Scientist: The target is an antibiotic biosynthesis monooxygenase from Lentihominibacter, possibly just one domain of it.

Target sequence: MTALTMLVTYKAKPGMRQTYVQQLRSSGILKKIREENGCLSYDFYFSEEDENTLLLVEQWQDADCQKIHLEQPHMKEAMAVKEQYIDQTSVVKASTL

Starting antibody Fv, numbered sequentially along each chain: VH: EVQLVESGGGLVQPGGSLRLSCAASGFTSDYSTAHWVRQAPGKGLEWVGWIKLTRGNPNYADSVKGRFTISADTSKNTAYLQMNSLRAEDTAVYYCARNRFPNSPESPSVLYLAYWGQGTLVTVSS VL: DIQMTQSPSSLSASVGDRVTITCRASQDIKDYVAWYQQKPGKAPKLLIYSGDNLESGVPSRFSGSGSGTDFTLTISSLQPEDFATYYCQQVFYSPITFGQGTKVEIK

The two are predicted to dock like this:
């Protein structure tokens, strides 16, 4: 079983994509996520063409680590922040060749 | 076959430094986490810290923050524990350990420390 | 950090006895618990993962149970080779934490 990669695309409210990421960082949520057991990476990328779109690339040691991640108390806080700044979410599970 | 081999332990004076190595073989992915766990003589297991092998982003127990540094060289499949400002209470056997990375659908969960080295003794004494 | 409290700290038992070791987490950790056996001079060995799953090659006399905050390791018929110290561990929260250990001595 290989590492799990998740590609999460967010459409932020107008002008809010950087504020969203900064809020996750300043609140300490992003640090807590990156310290979770089995978190290999958790990185944000801003879209060049769409000023309101950003990509989250998550890598987890396996699917169980990602399940544990979603059960963490700080993820309830993360979802509250997301609701404040994000209008749409789409998720793709990536495979390696 | 998976193997973890620690090296670099020894006798050192308080305030001194020592570097431990953990060489791994038989692993097929760089997407794992390397852990250091120590055990003082006659005592239980204490987690020291970990590093994500792909990102080099370590995390530490409060008891060693600022004094110990964990690093990795993925080209050599080796993790390191640099120990500075050593104290008598750092005397312990130091183990490296890794989460299981399954190689079949019947493998146990990778959440648990399935692979351990033999340990290397660090003695901090005058 | 999550405190894992084992009970008892040590015990003596005869070959053939049923031995029960408990572990209590300071917070709900679901079933994300492992048990390890450590013999003198050796590295720990994983016995039980996810609360009740037996690691490959571990004798069936070992079993785990519990969820939430209270967990139990049971050895149904103690054998001479089971002389060791046993540790519980949680992996739900970071950092990973261990119980203080339970030493099992054969009479």

Where is the site?

Colleague: It spans the target's N-terminus, the stretch from Arg34 to Asp43, and the largely helical region from Gln61 to Pro73. All the structures and outcomes here are computational predictions, so real binding may differ.

Scientist: Could VH Val110→Thr, in CDR-H3, boost binding?

Colleague: Yes, the prediction is tighter binding. Valine packs against target Gln61 and Asp62, with a backbone hydrogen bond to Asp62. Threonine bonds to both through side chain and backbone alike. A hydroxyl on a similarly shaped residue apparently suits this polar patch, although VL Tyr32 loses its bond to target Glu71. This variant becomes the incumbent, the design to beat.

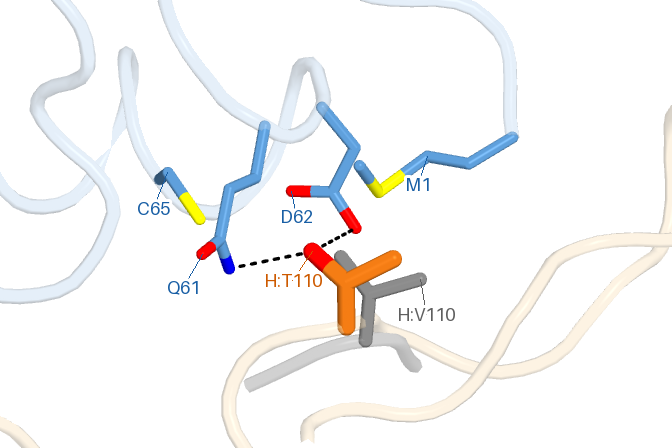
VH Val110→Thr beside target Gln61 and Asp62, with the old side chain gray, the new one orange and target residues blue. Here and below, any dashes link polar atoms that lie close in one sampled model; the description keeps to bonds found in a majority of the models.

Scientist: Does VH Pro105→Met, in the same loop, bind more strongly than the incumbent?

Colleague: No, predicted binding weakens. Neither residue holds a steady contact with the target, so contacts don't explain it. Proline's ring may help shape the loop.

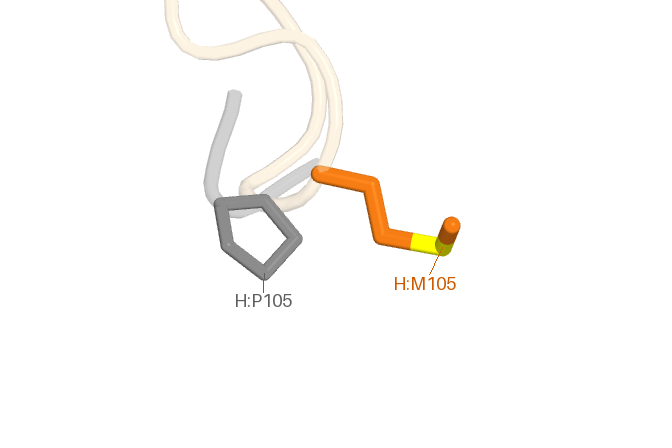
VH Pro105→Met, with no target residue near enough to draw.

Scientist: Tell me what VH Asn57→Trp, in CDR-H2, does to affinity.

Colleague: It raises predicted affinity. Asparagine has no lasting contact, whereas the broad indole lies against target Arg34, Ser41 and Tyr42, probably burying previously unused surface. VH Lys52 also gains a bond to the backbone of target Glu36. The tryptophan is carried forward.

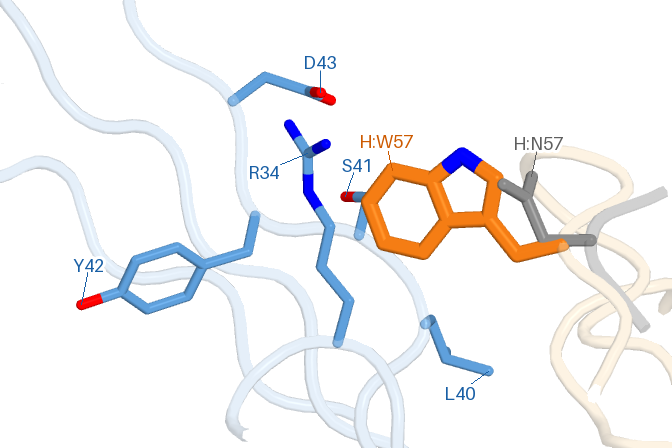
VH Asn57→Trp near target Arg34, Ser41 and Tyr42.

Scientist: Could VH Ser104→Ile with VH Ser109→Arg, both in CDR-H3, strengthen binding?

Colleague: No, the pair is expected to reduce it. Arg109 replaces a hydrogen bond to target Asp64 with a salt bridge, but Ile104 gives up serine's backbone bond to target Met1 and only grazes Thr2. VH Pro105 and Ser107 lose their bonds to Met1 too. That looser hold may outweigh the salt bridge, though neither substitution can be singled out.

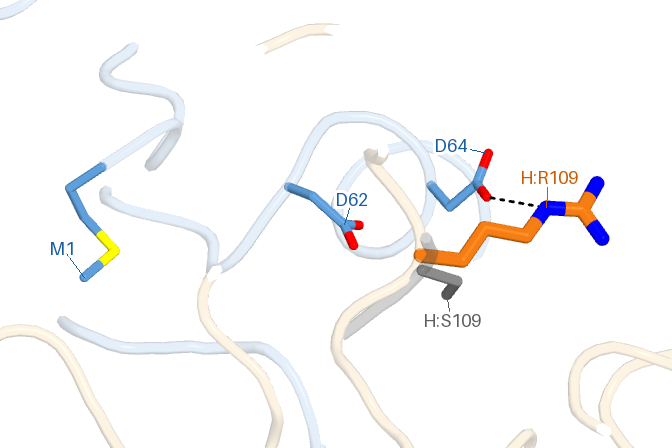
VH Ser109→Arg near target Asp62 and Asp64.

Scientist: Does VH Pro108→Gly bring about stronger binding?

Colleague: No, modelled binding is weaker. Proline only brushes target Met1 and Asp62, and glycine only Met1. But VH Pro105 and Ser107 lose their backbone bonds to Met1 while VH Asn103 gains one, suggesting that flexible glycine lets CDR-H3 rearrange.

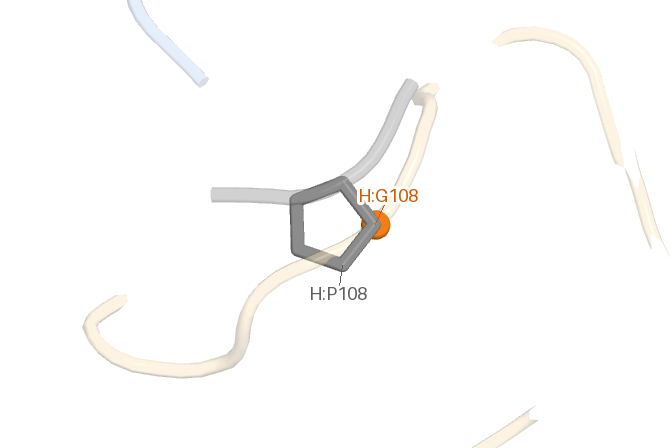
VH Pro108→Gly, with no target residue within drawing range.

Scientist: What does VH Thr33→Ile, in CDR-H1, do to affinity?

Colleague: It lowers predicted affinity sharply. Threonine hydrogen-bonds to target Gln61, while isoleucine can only rest against it. The glutamine probably needs a polar partner here.

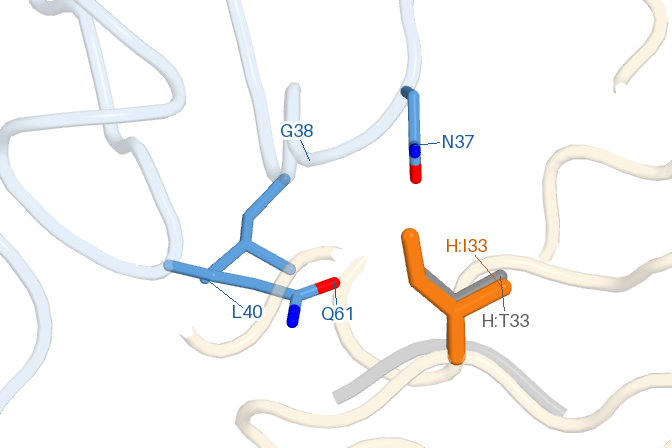
VH Thr33→Ile near target Leu40 and Gln61.

Scientist: Could VH Lys52→Ser in CDR-H2, plus VH Asn103→Ser in CDR-H3, boost binding?

Colleague: No, the prediction is a drop. Lysine's long side chain reaches the backbone of target Arg34, Glu36 and Cys39, where carbonyls suit its charged amine. Short serine bonds to the Leu40 backbone instead, and VH Trp50 loses its packing on target Glu36 and Asn37. Position 103 merely loses a faint touch on target Met1. Losing lysine seems the likelier cause, but it isn't isolated.

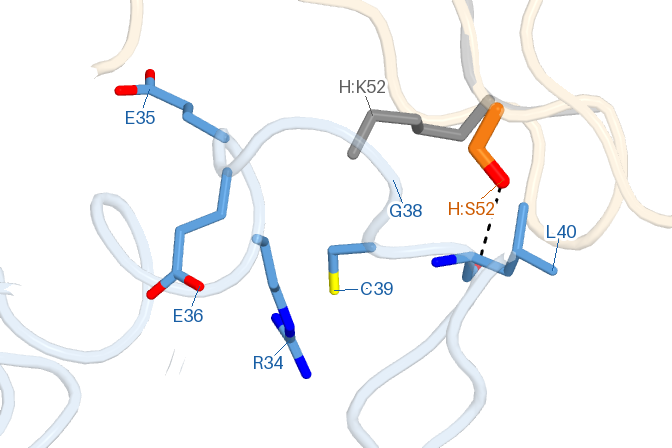
VH Lys52→Ser near target Arg34, Glu36, Cys39 and Leu40.

Scientist: Does VH Pro105→Met strengthen binding now that VH Trp57 is present?

Colleague: No, computed binding weakens again. In this incumbent, proline's backbone bonds to that of target Met1, while methionine has no stable contact. Since the substitution also hurts without that bond to lose, loop shape is a plausible common cause.

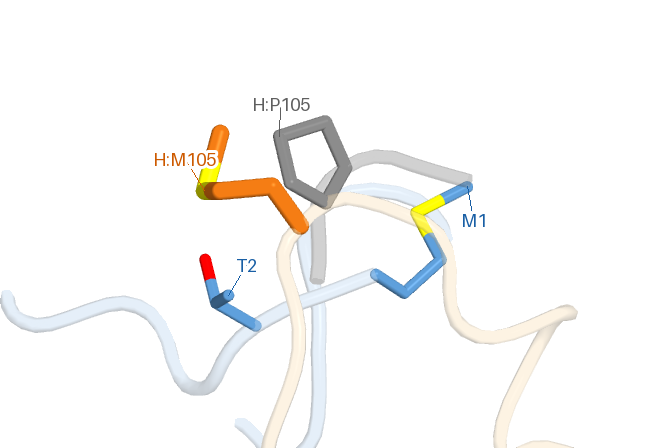
VH Pro105→Met near target Met1 and Thr2.

Scientist: Tell me what VH Tyr31→Leu in CDR-H1 and VH Trp50→Ile in CDR-H2 do together.

Colleague: They leave predicted affinity about unchanged, so the incumbent stays. Leucine barely reaches target Leu40, which tyrosine packs against. Isoleucine keeps tryptophan's contact with target Asn37 but not Glu36, and VH Leu111 and VL Val91 lose bonds to Asn37. Fewer contacts don't always mean a worse prediction.

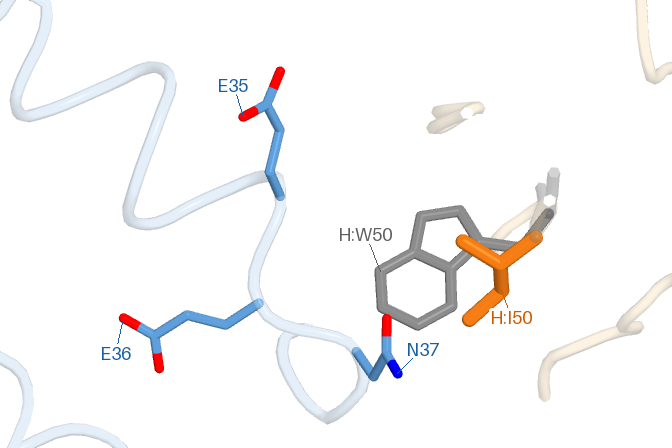
VH Trp50→Ile near target Glu35, Glu36 and Asn37.

Scientist: Could VH Ser109→Pro improve binding?

Colleague: No, it is expected to stay level. Serine's hydrogen bond to target Asp64 gives way to packing on the same residue, so that bond seems replaceable. Serine stays.

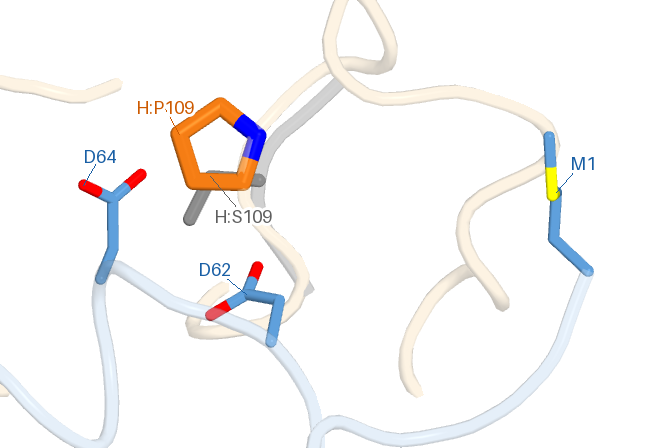
VH Ser109→Pro near target Asp62 and Asp64.

Scientist: Does VL Ile96→Leu, in CDR-L3, bind more strongly?

Colleague: No, predicted binding roughly matches the incumbent's. Leucine sits against target Asn37, which isoleucine only skims, but a little more hydrocarbon against a polar residue presumably adds little. It isn't kept.

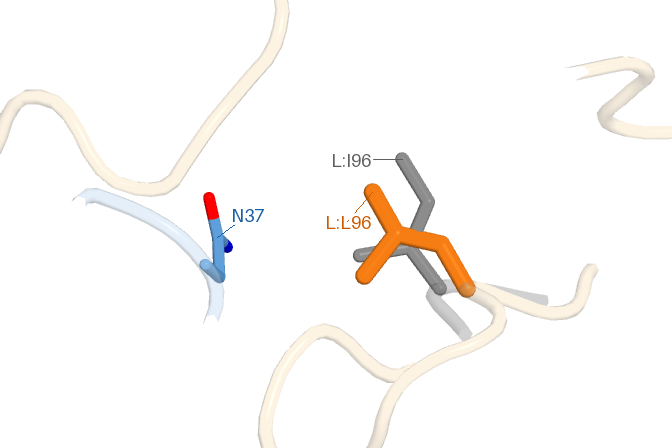
VL Ile96→Leu beside target Asn37.

Scientist: What do VH Trp57→Arg and VH Thr110→Ala do to affinity?

Colleague: Together they lower it greatly in the prediction. Arginine abandons the indole's packing and puts a positive charge near target Arg34. Alanine loses the hydroxyl's bonds to target Gln61 and Asp62. Both plausibly hurt, though this variant can't apportion the loss.

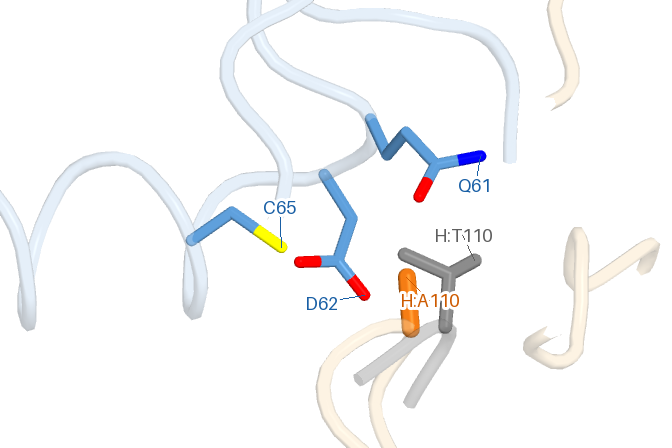
VH Thr110→Ala near target Gln61 and Asp62.

Scientist: Could VL Ser94→Leu, in CDR-L3, boost binding?

Colleague: No, modelled binding holds level. Serine bonds to the backbone of target Glu35, while leucine lightly touches Glu35, Glu36, Asn37 and Gln72. VH Asn59 picks up a bond to that same backbone, perhaps compensating. The incumbent stands.

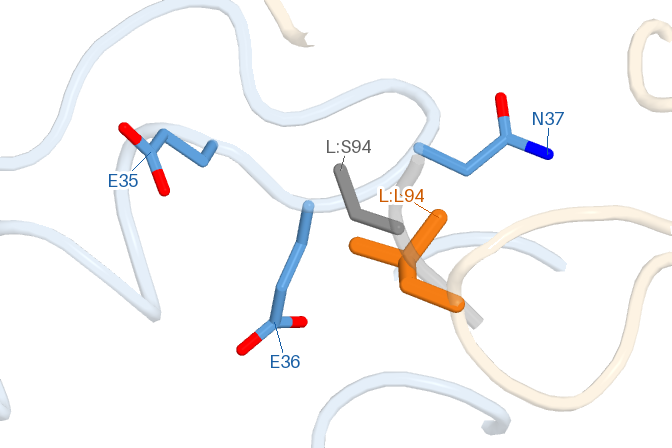
VL Ser94→Leu near target Glu35, Glu36 and Asn37.

Scientist: Does VH Thr54→Ile in CDR-H2, with VL Phe92→Tyr in CDR-L3, bring about stronger binding?

Colleague: Yes, stronger binding is predicted. Isoleucine packs on target Leu40 as threonine does, but is a more hydrophobic partner. Tyrosine retains phenylalanine's packing on target Ile68 and Glu71 and its backbone bond to Gln72, and adds a hydrogen bond to Glu71. Either or both could be responsible, and both join the incumbent.

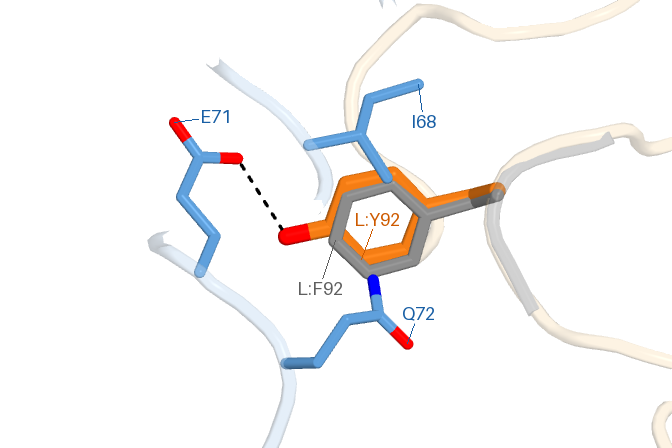
VL Phe92→Tyr near target Ile68, Glu71 and Gln72.

Scientist: Tell me what combining VH Thr33→Ile and VH Pro105→Met does to this incumbent.

Colleague: Predicted affinity falls steeply. Isoleucine forfeits threonine's side-chain and backbone bonds to target Gln61, and methionine loses proline's contacts with target Met1 and Thr2. VH Thr110 also loses its side-chain bond to Gln61, so the damage appears to spread.

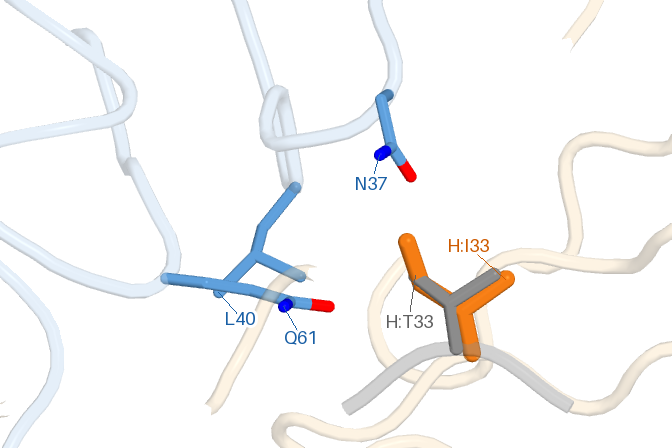
VH Thr33→Ile near target Asn37, Leu40 and Gln61.

Scientist: Could VH Thr33→Ile alone boost its binding?

Colleague: No, a large loss is predicted even with Pro105 intact. Packing again replaces the bonds to target Gln61. VH Asn99 gains a bond to that glutamine, but apparently can't stand in for threonine.

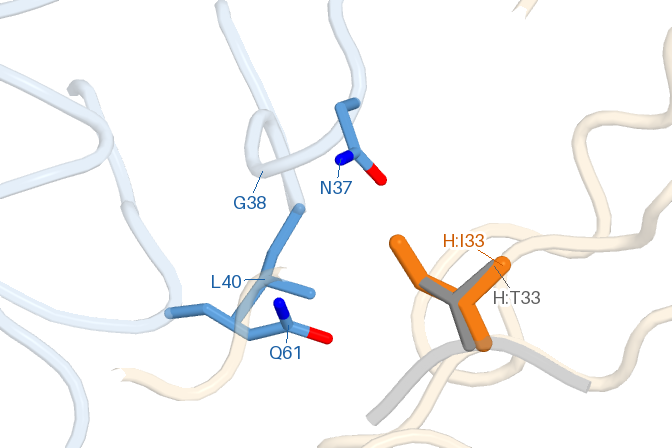
VH Thr33→Ile near target Gly38, Leu40 and Gln61.

Scientist: Does VH Thr110→Ala by itself give stronger binding?

Colleague: No, computed binding is far weaker. Of threonine's bonds and packing with target Gln61 and Asp62, only the backbone bond to Asp62 survives. VH Thr33 also loses its backbone bond to Gln61. With threonine outdoing both valine and alanine, the hydroxyl probably matters most.

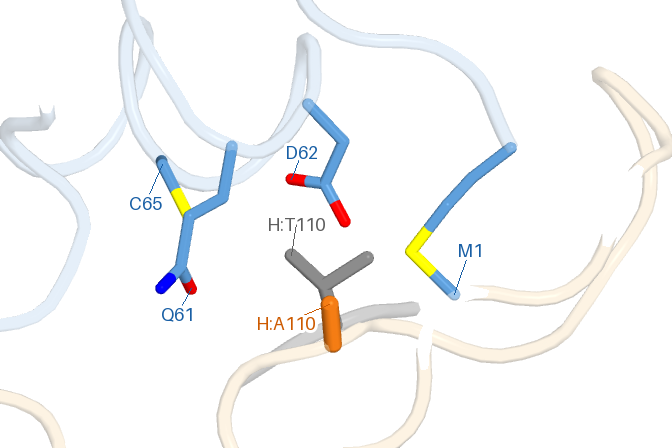
VH Thr110→Ala near target Gln61, Asp62 and Cys65.

Scientist: Which design is best overall?

Colleague: The one carrying VH Val110→Thr, VH Asn57→Trp, VH Thr54→Ile and VL Phe92→Tyr. It is predicted to bind far better than the starting antibody, with a confidently modelled interface.

Final sequences: VH: EVQLVESGGGLVQPGGSLRLSCAASGFTSDYSTAHWVRQAPGKGLEWVGWIKLIRGWPNYADSVKGRFTISADTSKNTAYLQMNSLRAEDTAVYYCARNRFPNSPESPSTLYLAYWGQGTLVTVSS VL: DIQMTQSPSSLSASVGDRVTITCRASQDIKDYVAWYQQKPGKAPKLLIYSGDNLESGVPSRFSGSGSGTDFTLTISSLQPEDFATYYCQQVYYSPITFGQGTKVEIK

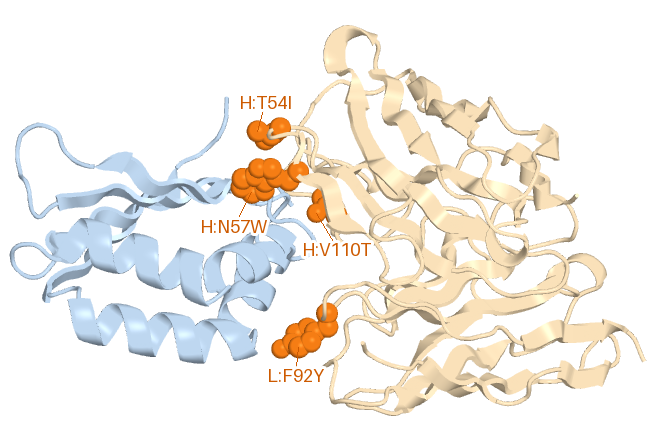
The final complex, with the target pale blue, the binder pale orange and side chains that differ from the start as orange spheres.

Scientist: So what does this target want from a binder?

Colleague: Above all, the predictions favor small hydrogen-bonding side chains around target Gln61 and Asp62, supplied by threonines at VH 33 and 110. They favor a broad aromatic at VH 57 against target Arg34 and Ser41, and prolines at VH 105 and 108 in the loop holding the target's N-terminus.

On evidence from paired substitutions only, they also favor lysine at VH 52 for the target backbone around Glu36, and isoleucine at VH 54 on target Leu40 together with tyrosine at VL 92 beside target Glu71. VH 31 and 50 tolerate aliphatic replacements as a pair, VH 109 accepts proline, and VL 94 and 96 accept leucine, all without predicted gain.

The predictions argue against replacing either threonine with a nonpolar residue, loosening CDR-H3 and, less certainly, putting positive charge next to target Arg34.